# Shaping a nanobody against a Bryobacterales UPF0235 protein

An aspartate on a strand near the target's N-terminus gave this site its character: it offered its backbone to the nanobody's CDR3 loop, much as one β-strand pairs with another. The target was the UPF0235 protein ENS53_04965 from Bryobacterales, or possibly one domain of it.

Target sequence: MFDTVDLKIKVIPKSSRNEIAGRLPDGTLRVKVAAPPEKGKANAELRSFLARRLGVAKSAVTIVAGEASHHKVVRVEGGESGWLERLRPDGPET

Starting nanobody: QVQLVESGGGLVQAGGSLKVSCAASGRGSSFMAMAWFRQAPGKEREFVSGITYEGSPEYADSVKGRFTISRDNTKNTVSLQMDSLKPEDTAVYYCAATRLLLNLLGNEKDYRYWGQGTQVTVSS

That aspartate was D6, and binder residues R99 and L101 hydrogen-bonded to it. Numbering runs sequentially along each chain, with no antibody scheme applied. All structures here were modeled, and all effects on binding are predictions untested by experiment. Each trial was made from, and compared with, the best design so far, called the working design.

## 1. Y53F

The binder's Y53, in CDR2, hydrogen-bonded to the backbone of target M1. Removing its hydroxyl with Y53F left predicted binding about the same. F53 rested against target F2, perhaps making up for the lost bond, while binder N103 stopped packing against target R23. The starting sequence remained the working design.

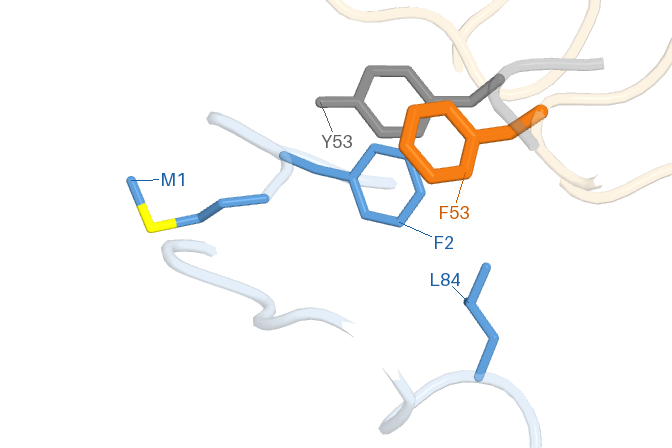
Y53F near target M1, F2 and L84, with the old side chain gray, the new one orange and target residues blue. Dashes in these pictures mark polar contacts in a single prediction; a bond that most other predictions lack is treated as absent in the text.

## 2. N103Y

In CDR3, N103 lay against target R23 and G27, hydrogen-bonding to R23 and the L24 backbone. N103Y was expected neither to help nor to hurt, and was not kept. The tyrosine retained only the G27 contact, suggesting that those hydrogen bonds added little.

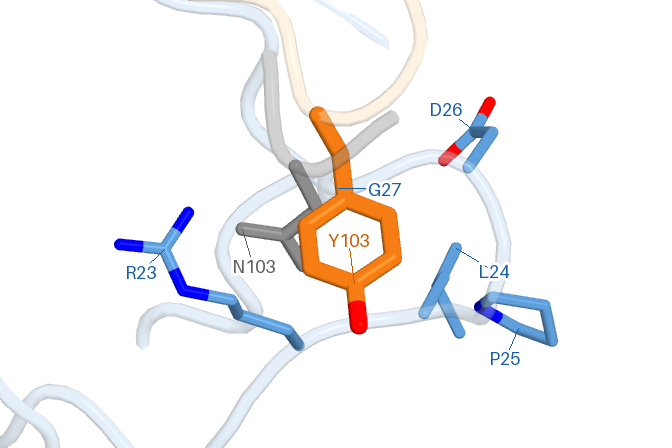
N103Y beside the target stretch from R23 to G27.

## 3. S30T

S30T added a methyl group to a CDR1 serine that only grazed target D3 and T4. The predicted effect was neutral, so serine stayed. T30 reached target F2, apparently to little advantage.

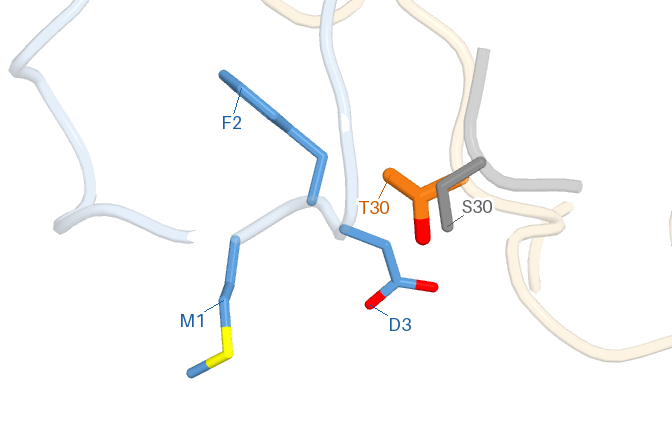
S30T with target M1, F2 and D3.

## 4. Y53D

Y53D put a short acid in place of the tyrosine bonded to target M1. This was expected to hurt and was dropped. The variant could not be placed reliably on the target; a carboxylate may be a poor neighbor for the target's hydrophobic F2.

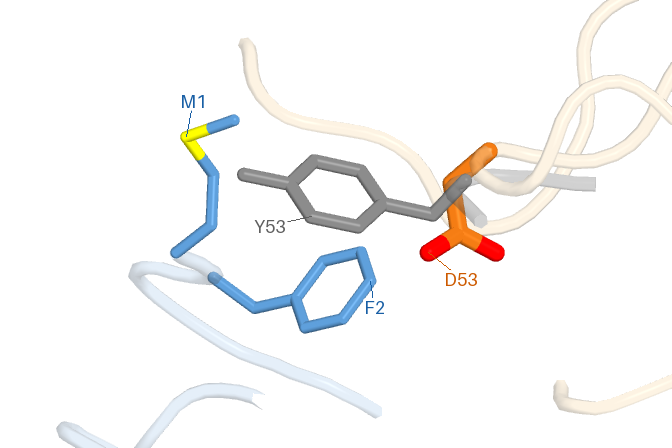
Y53D with target M1 and F2.

## 5. N103W

N103W replaced the asparagine touching target R23, L24 and G27 with a large indole. Predicted binding hardly moved, and the working design stood. W103 packed against target R23, G27 and L84 and hydrogen-bonded to the G27 backbone, seemingly an even trade.

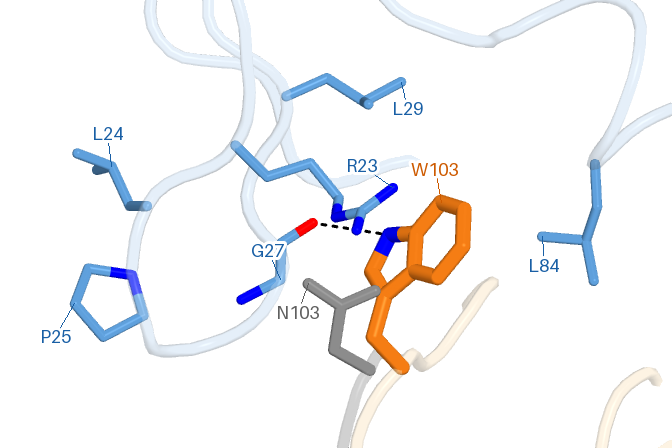
N103W among target R23, L24, G27, L29 and L84.

## 6. L100W

L100 sat in the paired stretch of CDR3, against target D6 and K8. Enlarging it with L100W had a negative predicted effect, so leucine was retained. No dependable binding arrangement emerged, and the indole may have been too bulky beside the strand.

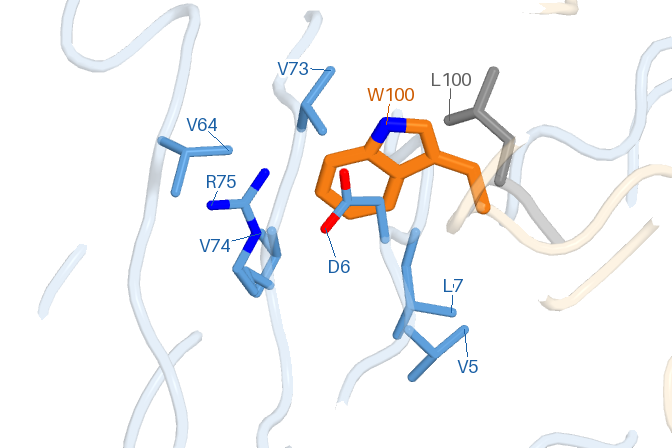
L100W overlaid on the earlier design's pose, near target D6, L7, V73 and R75.

## 7. G28W

G28W introduced a large side chain in CDR1, where glycine had just brushed target D3. The substitution was expected to hurt and was discarded. The modeled complex was uncertain, but the loop might need glycine's small size or backbone freedom.

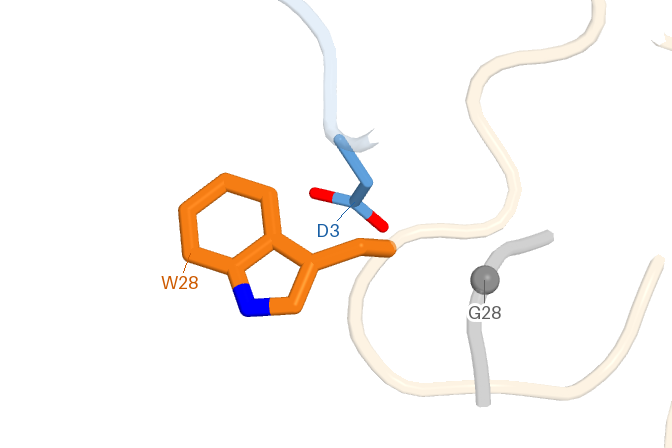
G28W overlaid on the earlier design's pose, beside target D3.

## 8. D110Q

D110, in CDR3, formed a salt bridge with target K8, and D110Q exchanged it for a longer, neutral amide. The predicted effect was negative, and aspartate stayed. With no reliable structure to inspect, the lost charge pairing was the likeliest explanation.

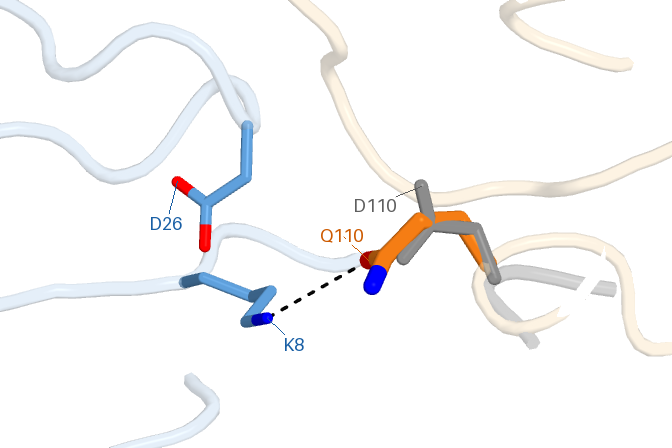
D110Q with target K8 and D26.

## 9. L101H and L104W

Binder L101 paired with the backbone of target D6 and lay against L7, while binder L104 skimmed target P25. Together, L101H and L104W were expected to hurt, and neither was kept. The variant found no convincing placement. Histidine may be too polar beside target L7, though the tryptophan could also have been responsible.

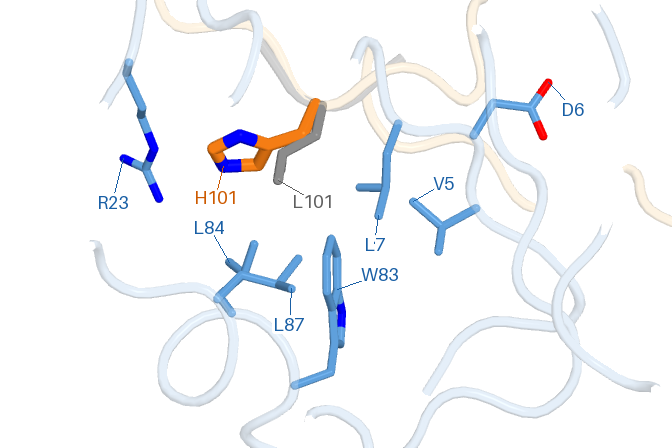
L101H among target D6, L7, W83, L84 and L87.

## 10. G28A and D110N

G28A added a methyl near target D3, and D110N neutralized the acid paired with target K8. The pair had a negative predicted effect and was set aside. Its binding geometry was unresolved. Loss of the salt bridge would fit trial 8, but loss of glycine would equally fit trial 7.

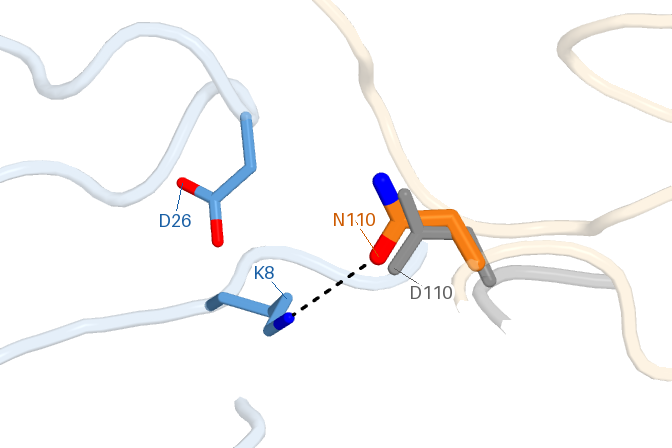
D110N with target K8 and D26.

## 11. R99Y and L100S

Binder R99 hydrogen-bonded to target T4 and both paired with and packed against D6; its neighbor L100 covered target D6 and K8. Combining R99Y with L100S was expected to hurt, so both were dropped. The model gave no trustworthy contacts. Either substitution could have removed side-chain support for the backbone pairing.

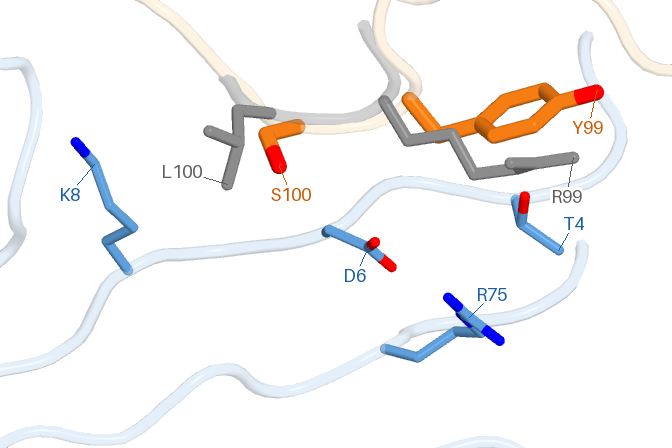
R99Y and L100S overlaid on the earlier design's pose, with target T4, D6, K8 and R75.

## 12. L102I

L102I shifted the branch point of a CDR3 leucine in glancing contact with target D26. No real change in binding was predicted, and leucine stayed. Isoleucine touched D26 just as lightly, which probably explained the result, although binder N103 lost its packing against target R23.

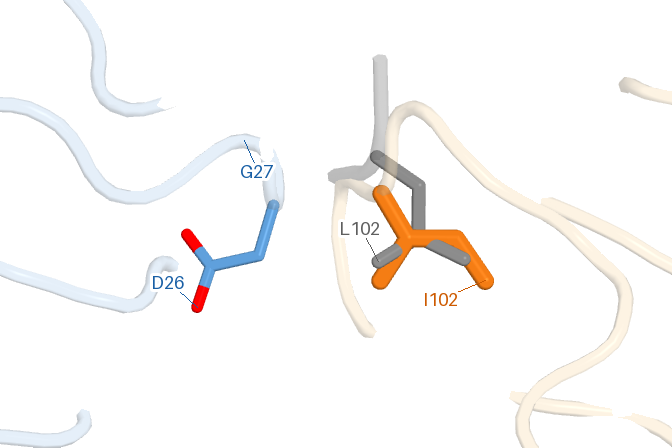
L102I beside target D26 and G27.

## 13. Y53V and L101F

Y53V shortened the residue bonded to target M1, while L101F enlarged the one lying along target D6 and L7. The predicted effect was negative, leaving the working design unchanged. No clear binding mode was found. Phenylalanine might have crowded the strand, or valine might have fallen short of the target's N-terminus.

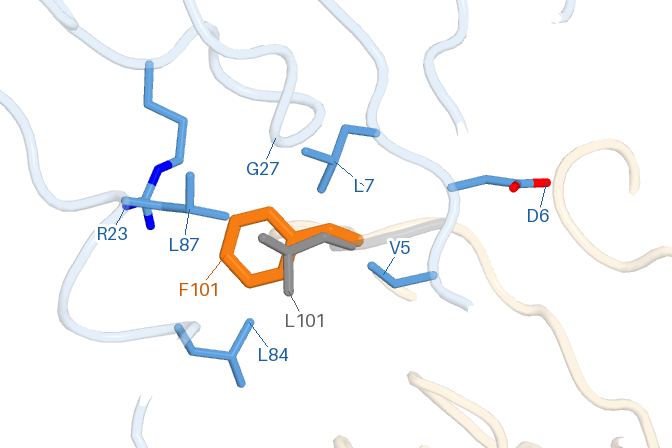
L101F among target D6, L7, R23, L84 and L87.

## 14. Y53M

Y53M swapped the tyrosine bonded to target M1 for a flexible, nonpolar chain. The expected effect was neutral, and it was not adopted. M53 leaned on target F2, and binder M32 gained contact with target W83. As with phenylalanine, hydrophobic packing seemed able to stand in for the hydrogen bond.

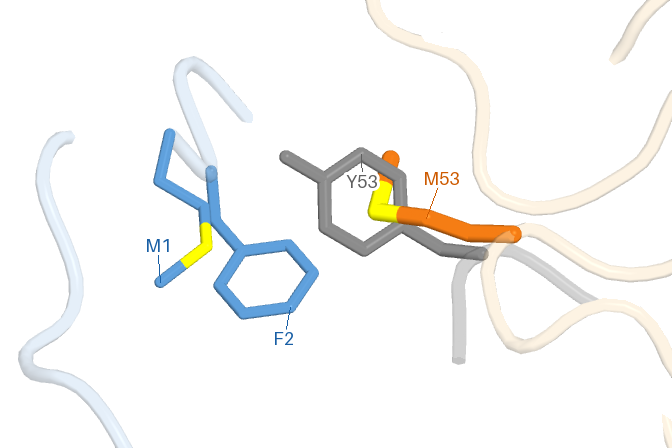
Y53M with target M1 and F2.

## 15. L100Y and L102Y

L100Y and L102Y replaced two CDR3 leucines, the first against target D6 and K8, the second scarcely reaching D26. The pair was expected to help greatly and became the working design.

Y100 kept the D6 and K8 contacts. Y102 spread across target R23, G27, L29, L84 and L87 and hydrogen-bonded to the L84 backbone. Elsewhere, binder G28 gained a backbone hydrogen bond to target D3 and binder L101 met target W83, while N103 lost its packing against target R23. Broader coverage of this partly hydrophobic surface may have contributed, but the trial could not divide the credit between the tyrosines.

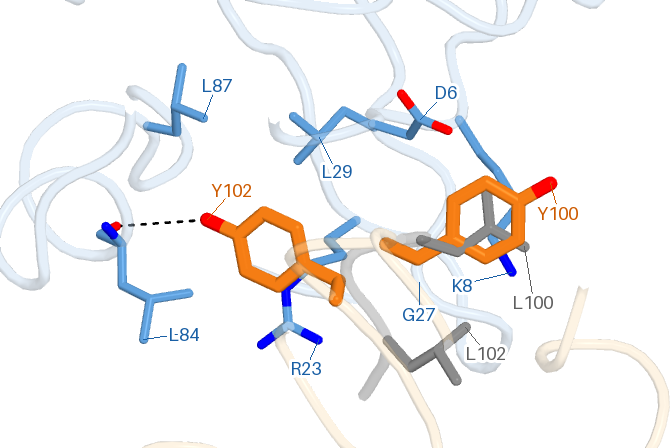
L100Y and L102Y with target D6, K8, R23, G27, L29, L84 and L87.

## 16. R112Q

R112, in CDR3, had no stable target contact in the working design, although it had started out close to target R75. R112Q had a positive predicted effect and was carried forward.

Q112 hydrogen-bonded to target D6, and binder Y113 to target R75, while the bonds from G28 to target D3 and from Y102 to target L84 disappeared. Removing a positive charge near R75 plausibly eased repulsion and let this end of the loop settle against the target.

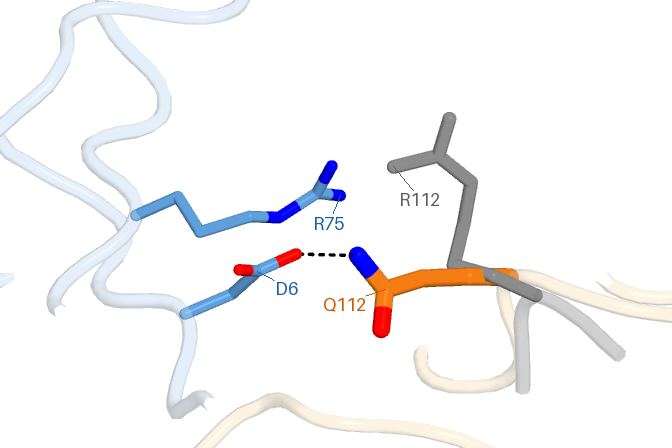
R112Q with target D6 and R75.

## 17. Y100L

Y100 now lay against target V73 as well as D6 and K8, and Y100L restored the original leucine. The reversal was expected to hurt, so tyrosine stayed. Leucine held D6 and K8 but missed V73. This isolated a contribution from Y100, whose ring probably reached farther than leucine without the bulk of tryptophan.

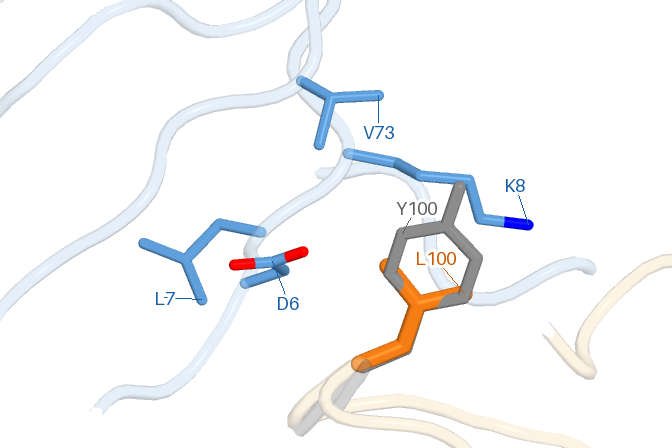
Y100L with target D6, L7, K8 and V73.

## 18. S30D and Y102K

S30D placed an acid where serine now touched target F2, and Y102K placed a base where tyrosine covered target R23, G27, L29 and L84. The predicted effect was strongly negative, and both were rejected. The complex could not be modeled with confidence. The lysine may have been repelled by target K8 and R23, or the aspartate may have sat badly near target F2 and D3.

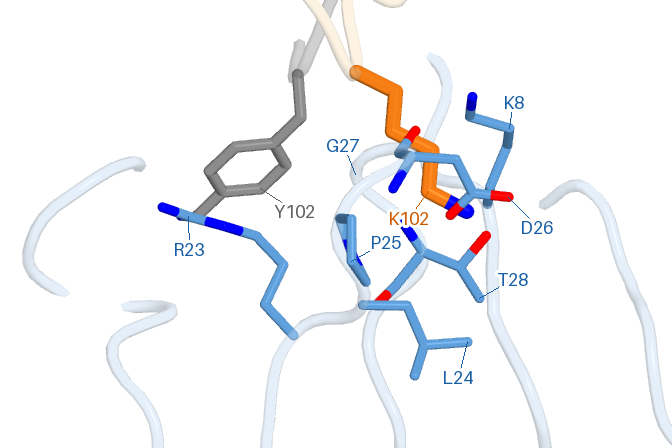
Y102K overlaid on the earlier design's pose, near target K8, R23, D26 and G27.

## 19. Y102N

Y102N put a small amide in place of the ring covering target R23, G27, L29 and L84. It was expected to help and entered the working design.

N102 nestled against target K8 and G27, hydrogen-bonding to both backbones and using its own backbone to bond to K8. Binder L104 gained packing against target D26, and D110 against target K8, although the bonds from R99 to target T4 and from Y113 to target R75 were lost. Asparagine seemed to extend the hydrogen bonding along the strand, which may have outweighed the ring's broad packing.

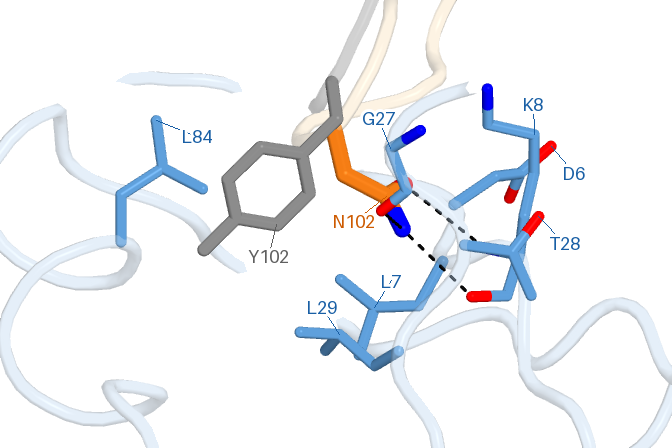
Y102N with target L7, K8, G27, L29 and L84.

## The final design

The best design overall came from trial 19 and carried L100Y, L102N and R112Q relative to the start. Together these substitutions were expected to help greatly, and the interface was modeled with confidence.

Final nanobody: QVQLVESGGGLVQAGGSLKVSCAASGRGSSFMAMAWFRQAPGKEREFVSGITYEGSPEYADSVKGRFTISRDNTKNTVSLQMDSLKPEDTAVYYCAATRYLNNLLGNEKDYQYWGQGTQVTVSS

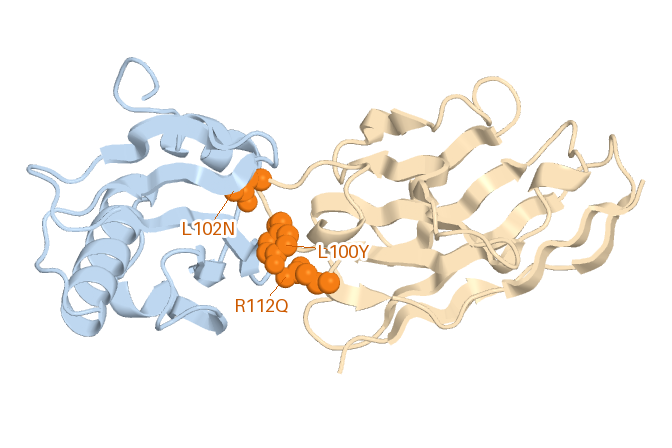
The whole final complex, with the target pale blue, the binder pale orange and the side chains changed by L100Y, L102N and R112Q as orange spheres.

## What this target wants from a binder

The predictions favored a CDR3 laid along target D6 to K8, held by backbone hydrogen bonds from binder positions 99, 101 and 102. They preferred tyrosine at 100, reaching target V73, and asparagine at 102, bonding to the backbones of target K8 and G27. Leucine at 101 fitted against target L7, W83 and L84, though alternatives to it and to R99 were tried only in pairs. Farther along, they favored an acid at 110 for target K8 and a neutral, polar glutamine at 112 near target D6 and R75.

At the rim, binder S30, M32 and Y53 gathered around target F2. Position 53 accepted tyrosine, phenylalanine or methionine, and 103 tolerated aromatic rings without predicted gain. The models argued against an acid at 53, tryptophan at 28 or 100, and neutralizing D110, and most strongly against combining an acid at 30 with lysine at 102.